# Mutational analysis of a minibinder against a DUF3577 domain-containing protein

Target, a DUF3577 domain-containing protein from Enterobacterales: MSENTTVLTKNDYFNLNIKGLGYLNNIRHVSTASGTFLSCVINALNGPGDNPVYVRFDITVVGKEATSLIGRCQKAVDEDKKVLLGFTLSNPSTDIFTLKRGDHAGEQRVSLKARLIKVDWIKIGQEKVYQAEQSDSMPPQNGITQKEYAENSF

Starting binder, 64 residues: SAAAREPARDLHSDLVWASKHNYGGDPEFERLAREFERAFRNGASVKRLKSILGQMIDVLMRLQ

In silico complex, binder last:
Amino acid sequence: MSENTTVLTKNDYFNLNIKGLGYLNNIRHVSTASGTFLSCVINALNGPGDNPVYVRFDITVVGKEATSLIGRCQKAVDEDKKVLLGFTLSNPSTDIFTLKRGDHAGEQRVSLKARLIKVDWIKIGQEKVYQAEQSDSMPPQNGITQKEYAENSF
Amino acid sequence: SAAAREPARDLHSDLVWASKHNYGGDPEFERLAREFERAFRNGASVKRLKSILGQMIDVLMRLQ
Repeated sequence: MSENTTVLTKNDYFNLNIKGLGYLNNIRHVSTASGTFLSCVINALNGPGDNPVYVRFDITVVGKEATSLIGRCQKAVDEDKKVLLGFTLSNPSTDIFTLKRGDHAGEQRVSLKARLIKVDWIKIGQEKVYQAEQSDSMPPQNGITQKEYAENSF
Repeated sequence: SAAAREPARDLHSDLVWASKHNYGGDPEFERLAREFERAFRNGASVKRLKSILGQMIDVLMRLQ
């Protein structure tokens, strides 16, 4: 008997998201049998009142828009410029791995992993180079819809 | 250490920028931002500077 039928929405099931800001580093192109994707590191700001820390996330970038935006930061990251972004992460998890080389070979480490599903804004240097459209924006714009993803660096 | 003071100032600038452009202004954030500026000028320790930064970050996260 199921008197309380669960109706699934048209949104994704059971989303666990982390929203915040942090610094973007280590953008890498990863090749697999099923294709290529971007990975990166986000050092997220976590601010308990008197002892703020950075929380490192090892990130898989998901979707064409986020991939284009992160890829356009490659030059700035390679030049060691600070790249600050507002982000939404999903699917947080942990990965335990064993160091294979160096003075600490054999030791275990933990990677906090997540998927970068949305970039809200990007600052490079003193300039906001990107701002996402509002999610409940006004009625359809009477201008050009900007759906093309540029490959030019910021 | 004195070497870590510049990274703290850089973060302060980024948080001020973020507050202004992405999260809207907030009187408590602005007070903390000014407190950081005074502490930095007066040679405050990295620990003191980080404490103020943590409070600024905490305010920003509540504004989301």

The site lies across the target's strands and an adjoining loop. In the starting design, binder helix 1 faces target Y23, L45, L84 and W121, along with the lysines K123 and K128. Helix 3 and the binder's C-terminus cover target K19, G20, L21 and L45 and run beside the loop from G47 to P52. All structures and outcomes here are computed, by a model that scores predicted interfaces, and none is measured. Each mutant is built on and compared with the template, the best design up to that point.

## L11I/W17Q

L11I/W17Q ranks far worse than the starting design, which remains the template. Binder L11 normally rests on target Y23 and L45, and W17 lies against target W121, K123 and K128; the mutant has no reliable placement. Losing the broad indole surface is a plausible cause, but β-branched isoleucine may also fit poorly.

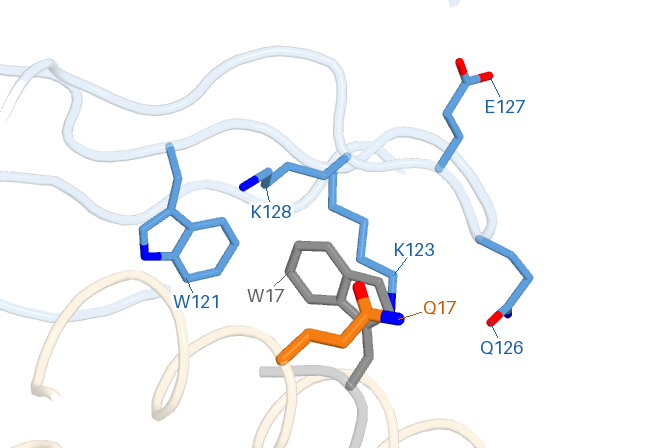
W17Q, with the old side chain in gray, the new one in orange, and target residues including W121, K123 and K128 in blue. In every panel, a dashed line is a polar contact in that particular model; a bond that most other predictions lack is treated as absent in the text.

## L15H

With L15H, the modelled interface deteriorates sharply, and the mutation is dropped. Binder L15 only grazes target L21 and L45, yet histidine leaves the binding mode uncertain. A polar ring may be poorly tolerated beside these leucines, or may disturb the binder's own packing.

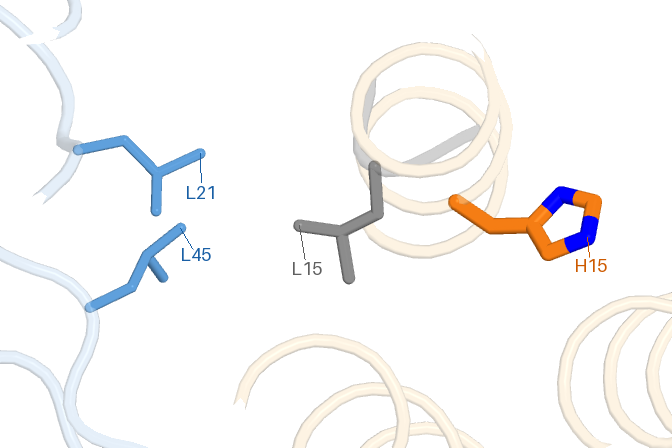
L15H, laid onto the template's pose, beside target L21 and L45.

## K50W/G54D/Q55R

K50W/G54D/Q55R is far inferior by the score and is set aside. In the template, binder K50 contacts target P52, G54 skims the surrounding loop, and Q55 just reaches target G49. The mutant cannot be docked with confidence. Bulk and charge change together along this loop, so no single mutation can be blamed.

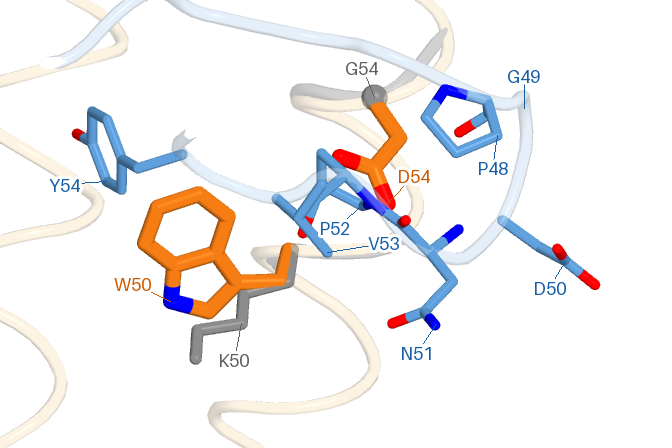
G54D and K50W, overlaid on the template's pose, with target residues P48 through Y54.

## A18W/I57W/Q64Y

A18W/I57W/Q64Y ranks much worse, leaving the template unchanged. Binder A18, I57 and Q64 sit against target W121, L45 and K19, respectively. With large aromatic rings at all three positions, no dependable complex is predicted, perhaps because at least one ring crowds surfaces that already meet.

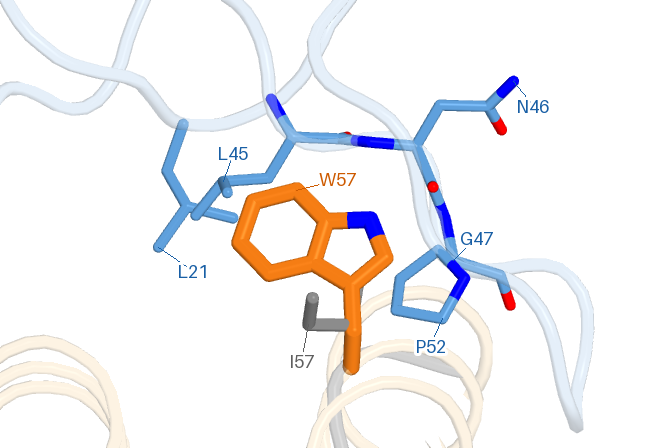
I57W, laid onto the template's pose, near target L21, L45, N46, G47 and P52.

## D14Y/W17A

The modelled interface deteriorates greatly with D14Y/W17A, and neither mutation is kept. Binder D14 hydrogen-bonds to target Y23, contacts L84 and forms a salt bridge with K123, a lysine that binder W17 also touches. Tyrosine removes the charge and alanine the indole, and either loss could explain why the mutant finds no settled position.

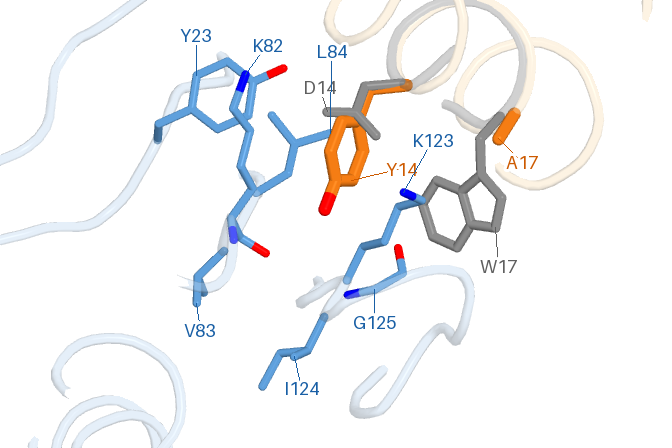
D14Y and W17A, superposed on the template's pose, with target Y23, K82, L84 and K123.

## Q64L

Q64L is far superior by the score and becomes the template. The binder's last residue shifts its contact from target K19 to G20. Glycine leaves the strand's backbone uncovered, and a compact nonpolar side chain may sit well there, although this small shift hardly explains so large a gain.

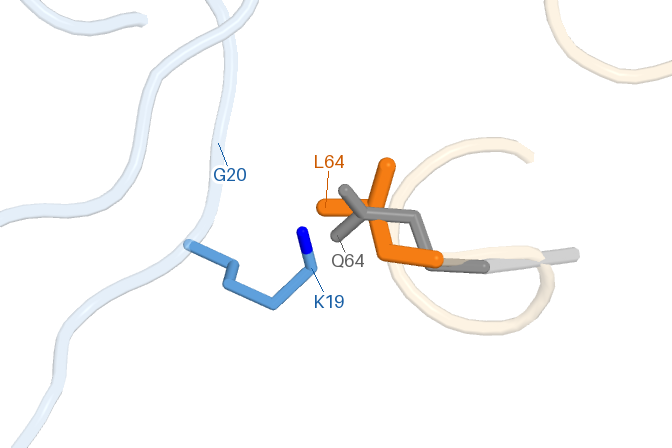
Q64L next to target K19 and G20.

## N22D

N22D ranks far worse than the Q64L template and is discarded. Binder N22 leans on target W121 and hydrogen-bonds to K128, whereas the mutant has no trustworthy pose. A nearby lysine might seem to invite a carboxylate, so the result suggests that a neutral amide better suits the position against the tryptophan.

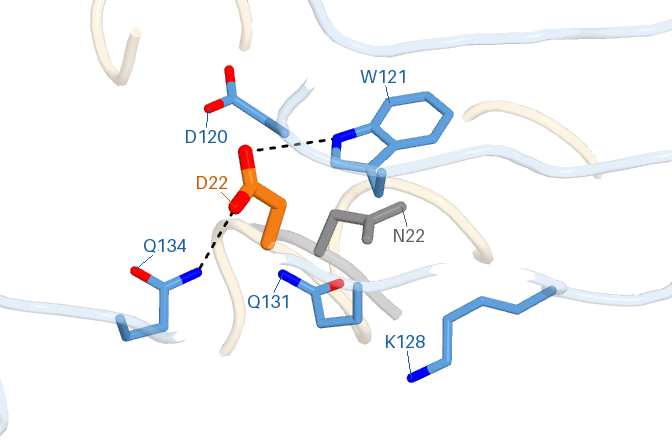
N22D among target D120, W121, K128, Q131 and Q134.

## L11M/S51L

L11M/S51L is inferior by the score, so the template stands. Binder M11 keeps leucine's contact with target L45 and extends to V53 and Y54. Binder L51 only brushes target G49, much as serine does. The wider reach brings no net benefit, and the contacts do not explain the decline.

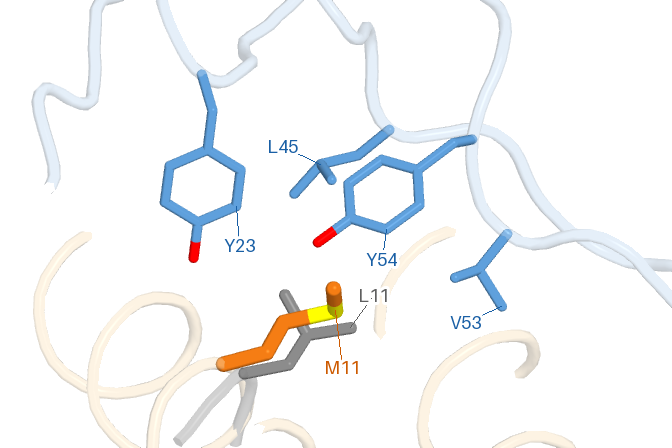
L11M with target Y23, L45, V53 and Y54.

## L64F

The modelled interface deteriorates with L64F, and leucine stays. Phenylalanine spreads over target K19, G20 and L21, where leucine touches only G20. The rigid ring may fit this stretch of strand less comfortably despite covering more of it.

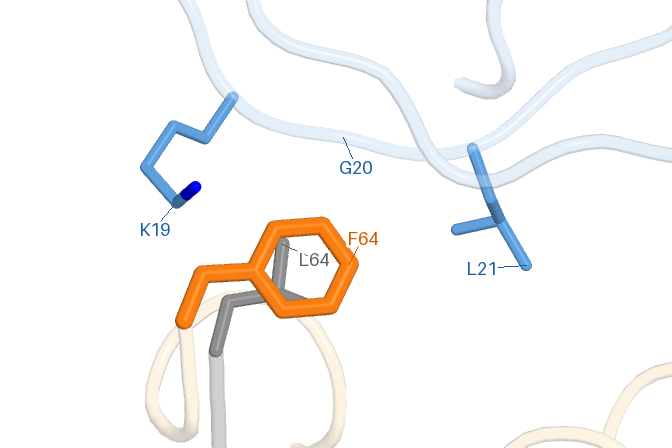
L64F alongside target K19, G20 and L21.

## L11M/G54D/I57M

L11M/G54D/I57M ranks far worse and is not retained. Binder L11 and I57 both bear on target L45, while G54 lies close to the target loop. The mutant's orientation is unresolved. Because L11M/S51L still gives a defined complex, suspicion falls more on G54D or I57M, which this mutant does not separate.

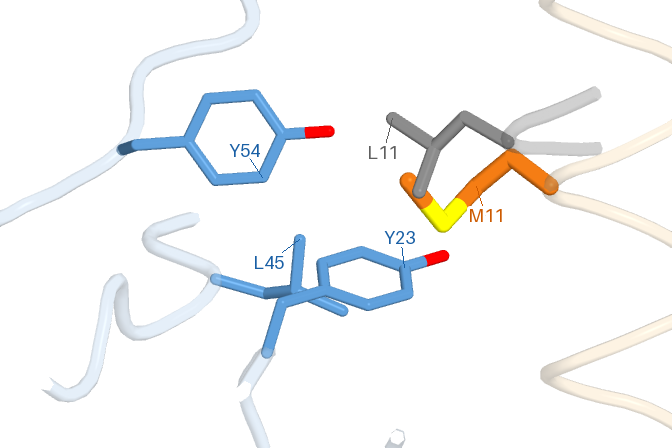
L11M near target Y23, L45 and Y54.

## H21Q/Y23I

By the score, H21Q/Y23I is greatly inferior, and the template is kept. Binder Q21 still hydrogen-bonds to target K128, but I23 loses the tyrosine's packing and hydrogen bond with target W121. Binder N22 switches its hydrogen bond from target K128 to W121, and binder L60 picks up target L21. The missing tyrosine is a likely cost, though H21Q may contribute.

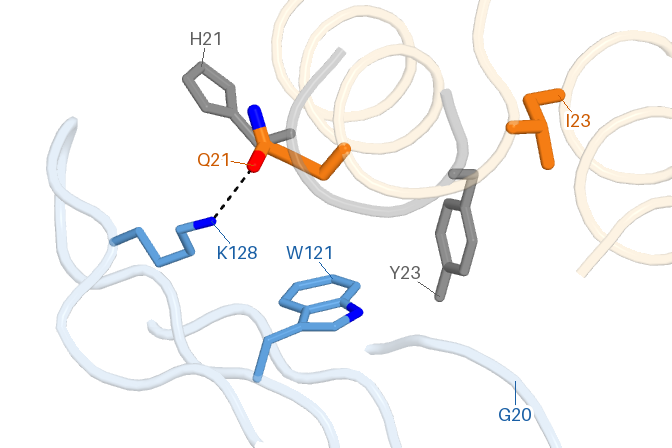
H21Q and Y23I with target G20, W121 and K128.

## Y23W/G54M/Q55L

Y23W/G54M/Q55L ranks worse and goes no further. Binder M54 settles against target G47 and P48, but neither W23 nor L55 holds a lasting contact. As with H21Q/Y23I, binder position 23 lets go of target W121, and binder N22 redirects its hydrogen bond there from target K128. The added loop packing apparently fails to offset the other changes.

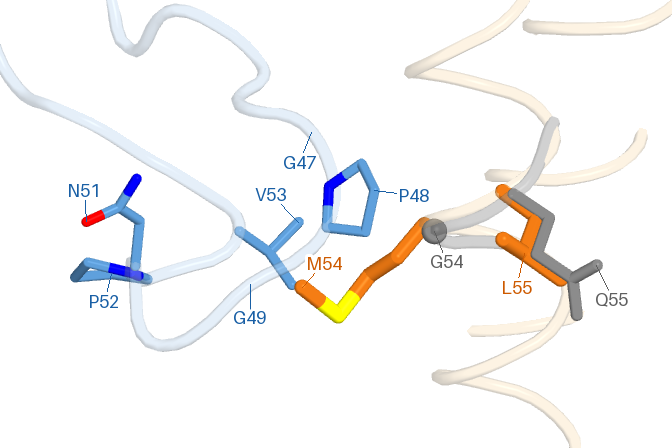
G54M and Q55L beside target G47, P48, G49 and P52.

## G54D

G54D alone makes the modelled interface deteriorate severely, and glycine is retained. Binder G54 lightly touches target G47, P48, G49 and P52; with aspartate, no convincing complex emerges. Methionine here still permits a defined pose, so the likely problem is a charge pressed against the loop without a partner. This mutation could account for both earlier mutants that contain it.

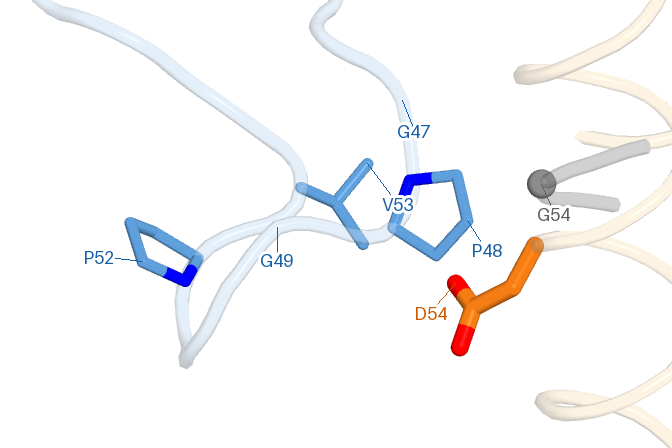
G54D facing target G47, P48, G49, P52 and V53.

## S51E/M61Y

The modelled interface improves with S51E/M61Y, and both mutations join Q64L in the template. Binder M61 has only marginal contact with target L21 and L45 in the Q64L design. Tyrosine lies against target G20, L21 and L45 and hydrogen-bonds to the backbone of both leucines, suiting a nonpolar patch with accessible peptide groups. Binder E51 has no persistent contact, so Y61 is the likelier contributor, although it is not tested alone.

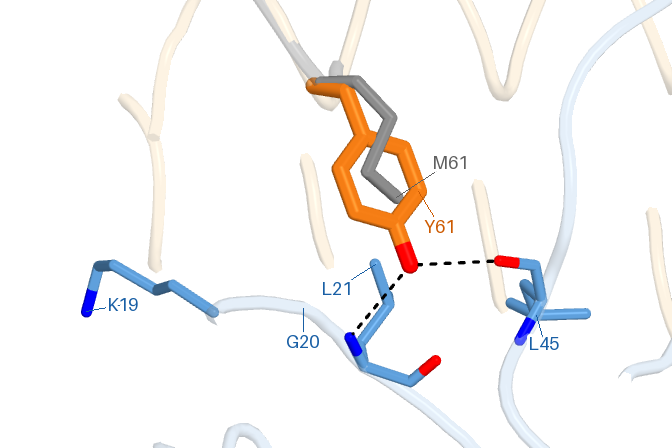
M61Y with target K19, G20, L21 and L45.

## Y23W/G54Y

Y23W/G54Y is far inferior by the score to the new template and is rejected. Binder Y54 covers target G47, P48, G49 and V53, but W23 again fails to engage target W121. Binder N22 gains a hydrogen bond to that tryptophan, while binder D14 loses its contact with target L84. Bulk at the loop may shift the binder, compounding the loss of its Y23.

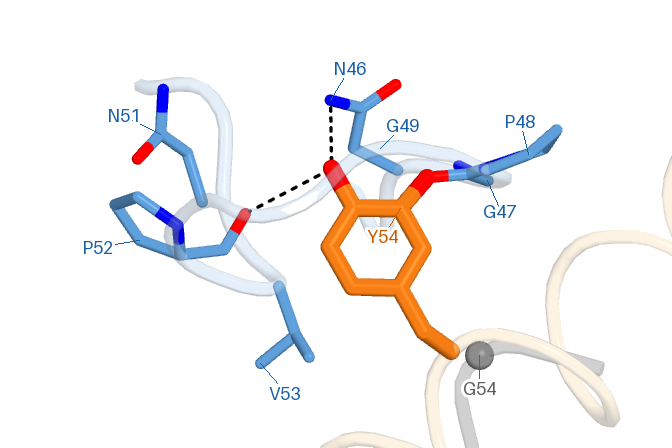
G54Y against target loop residues including G47, P48, G49 and V53.

## W17N/L64Q

W17N/L64Q ranks much worse, and the template holds. The mutations remove the indole lying on target W121, K123 and K128 and the leucine on target K19 and G20, and the binder's placement becomes uncertain. Since the starting design docks with Q64, loss of W17 is the more probable cause.

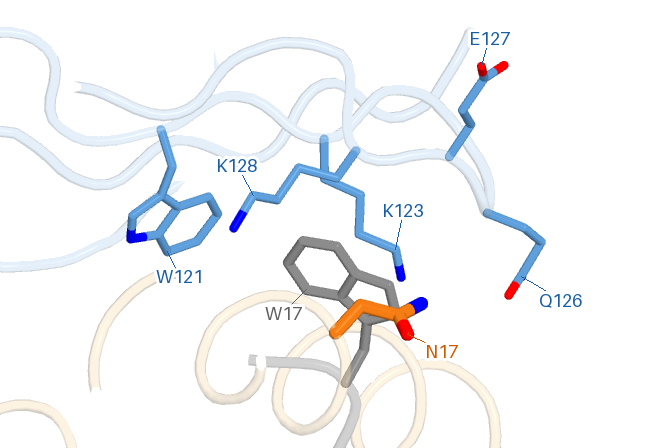
W17N near target W121, K123 and K128.

## N22Q/K50W/L64Q

N22Q/K50W/L64Q ranks better and becomes the template. Binder W50 lies on target V53 and Y54, where the outgoing lysine has no stable contact. Binder Q22 stays against target W121 and hydrogen-bonds to Q131 instead of K128, while binder Q64 bonds to the backbone of target K19. Elsewhere, binder D14 loses a salt bridge to target K82, A18 its contact with target W121, and H21 its backbone hydrogen bond to target K128. The new interactions presumably outweigh these losses, but credit cannot be divided, and the earlier Q64L result suggests that L64Q could itself be a cost.

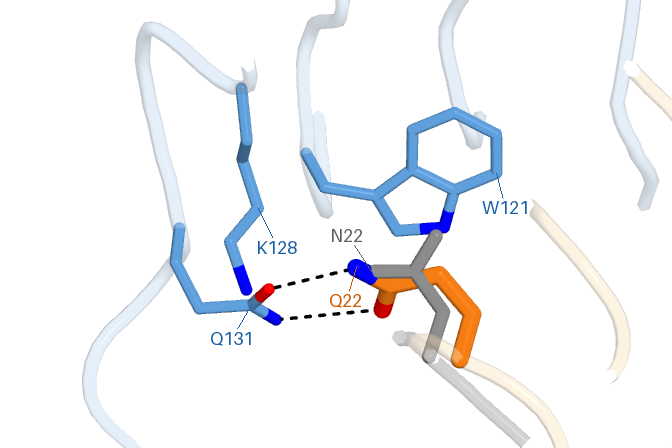
N22Q with target W121, K128 and Q131.

## Y61R

With Y61R, the modelled interface deteriorates steeply, so tyrosine is kept. Binder Y61 combines packing on target G20, L21 and L45 with backbone hydrogen bonds, and the mutant cannot be reliably positioned. Arginine can also donate hydrogen bonds, but its flexible, charged side chain probably suits these leucines poorly.

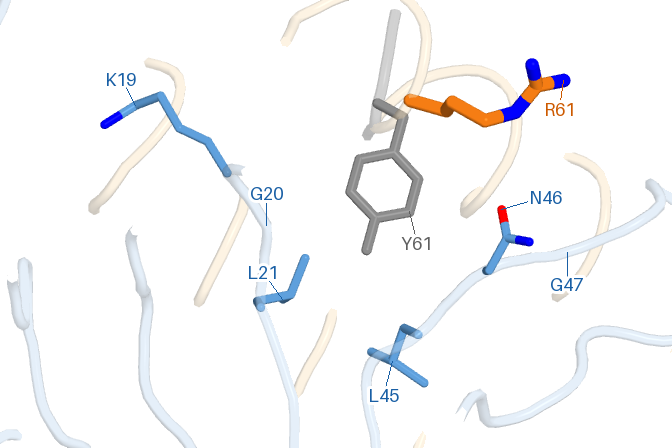
Y61R among target K19, G20, L21, L45, N46 and G47.

## The final design and the target's preferences

The best design overall carries N22Q/K50W/S51E/M61Y, with position 64 back at glutamine. It ranks far better than the starting design, and its interface is predicted with confidence.

Final binder sequence: SAAAREPARDLHSDLVWASKHQYGGDPEFERLAREFERAFRNGASVKRLWEILGQMIDVLYRLQ

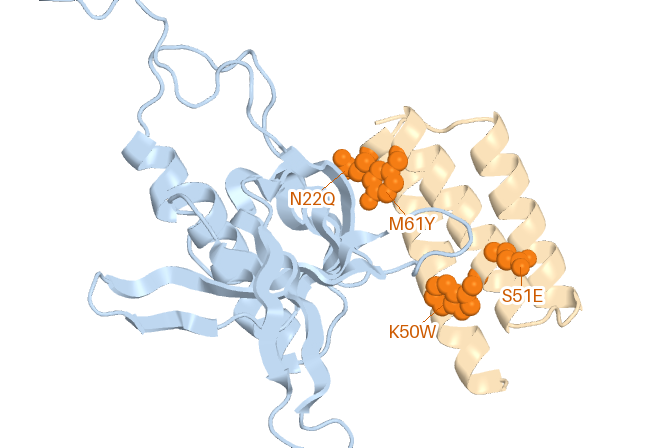
The whole final complex, with the target in pale blue, the binder in pale orange, and side chains that differ from the start as orange spheres.

On binder helix 1, the predictions favor leucine at 11 against target Y23 and L45, aspartate at 14 to pair with target Y23 and K123, and tryptophan at 17 across target W121, K123 and K128. Binder D10 adds a salt bridge to target K82. Position 22 does best with a neutral amide beside target W121. Binder L15 and Y23 also appear worth keeping, though neither is a main contact in the final complex.

On helix 3, they favor tyrosine at 61, which both covers target L21 and L45 and bonds to their backbone, supported by isoleucine at 57 on target L45 and tryptophan at 50 on target V53 and Y54. Glycine remains the best residue tried at 54. At the terminal position 64, leucine is preferred in single mutants, although the best combination has glutamine. Many of these preferences rest on combined mutations and are correspondingly tentative.

The clearest things to avoid for predicted binding are aspartate at binder positions 22 and 54, histidine at 15 and arginine at 61. Every mutant that replaces binder W17 or Y23 also ranks worse. Extra contact alone is a poor guide, since mutants that reach more of the target from positions 11, 54 or 64 can still fall behind their templates.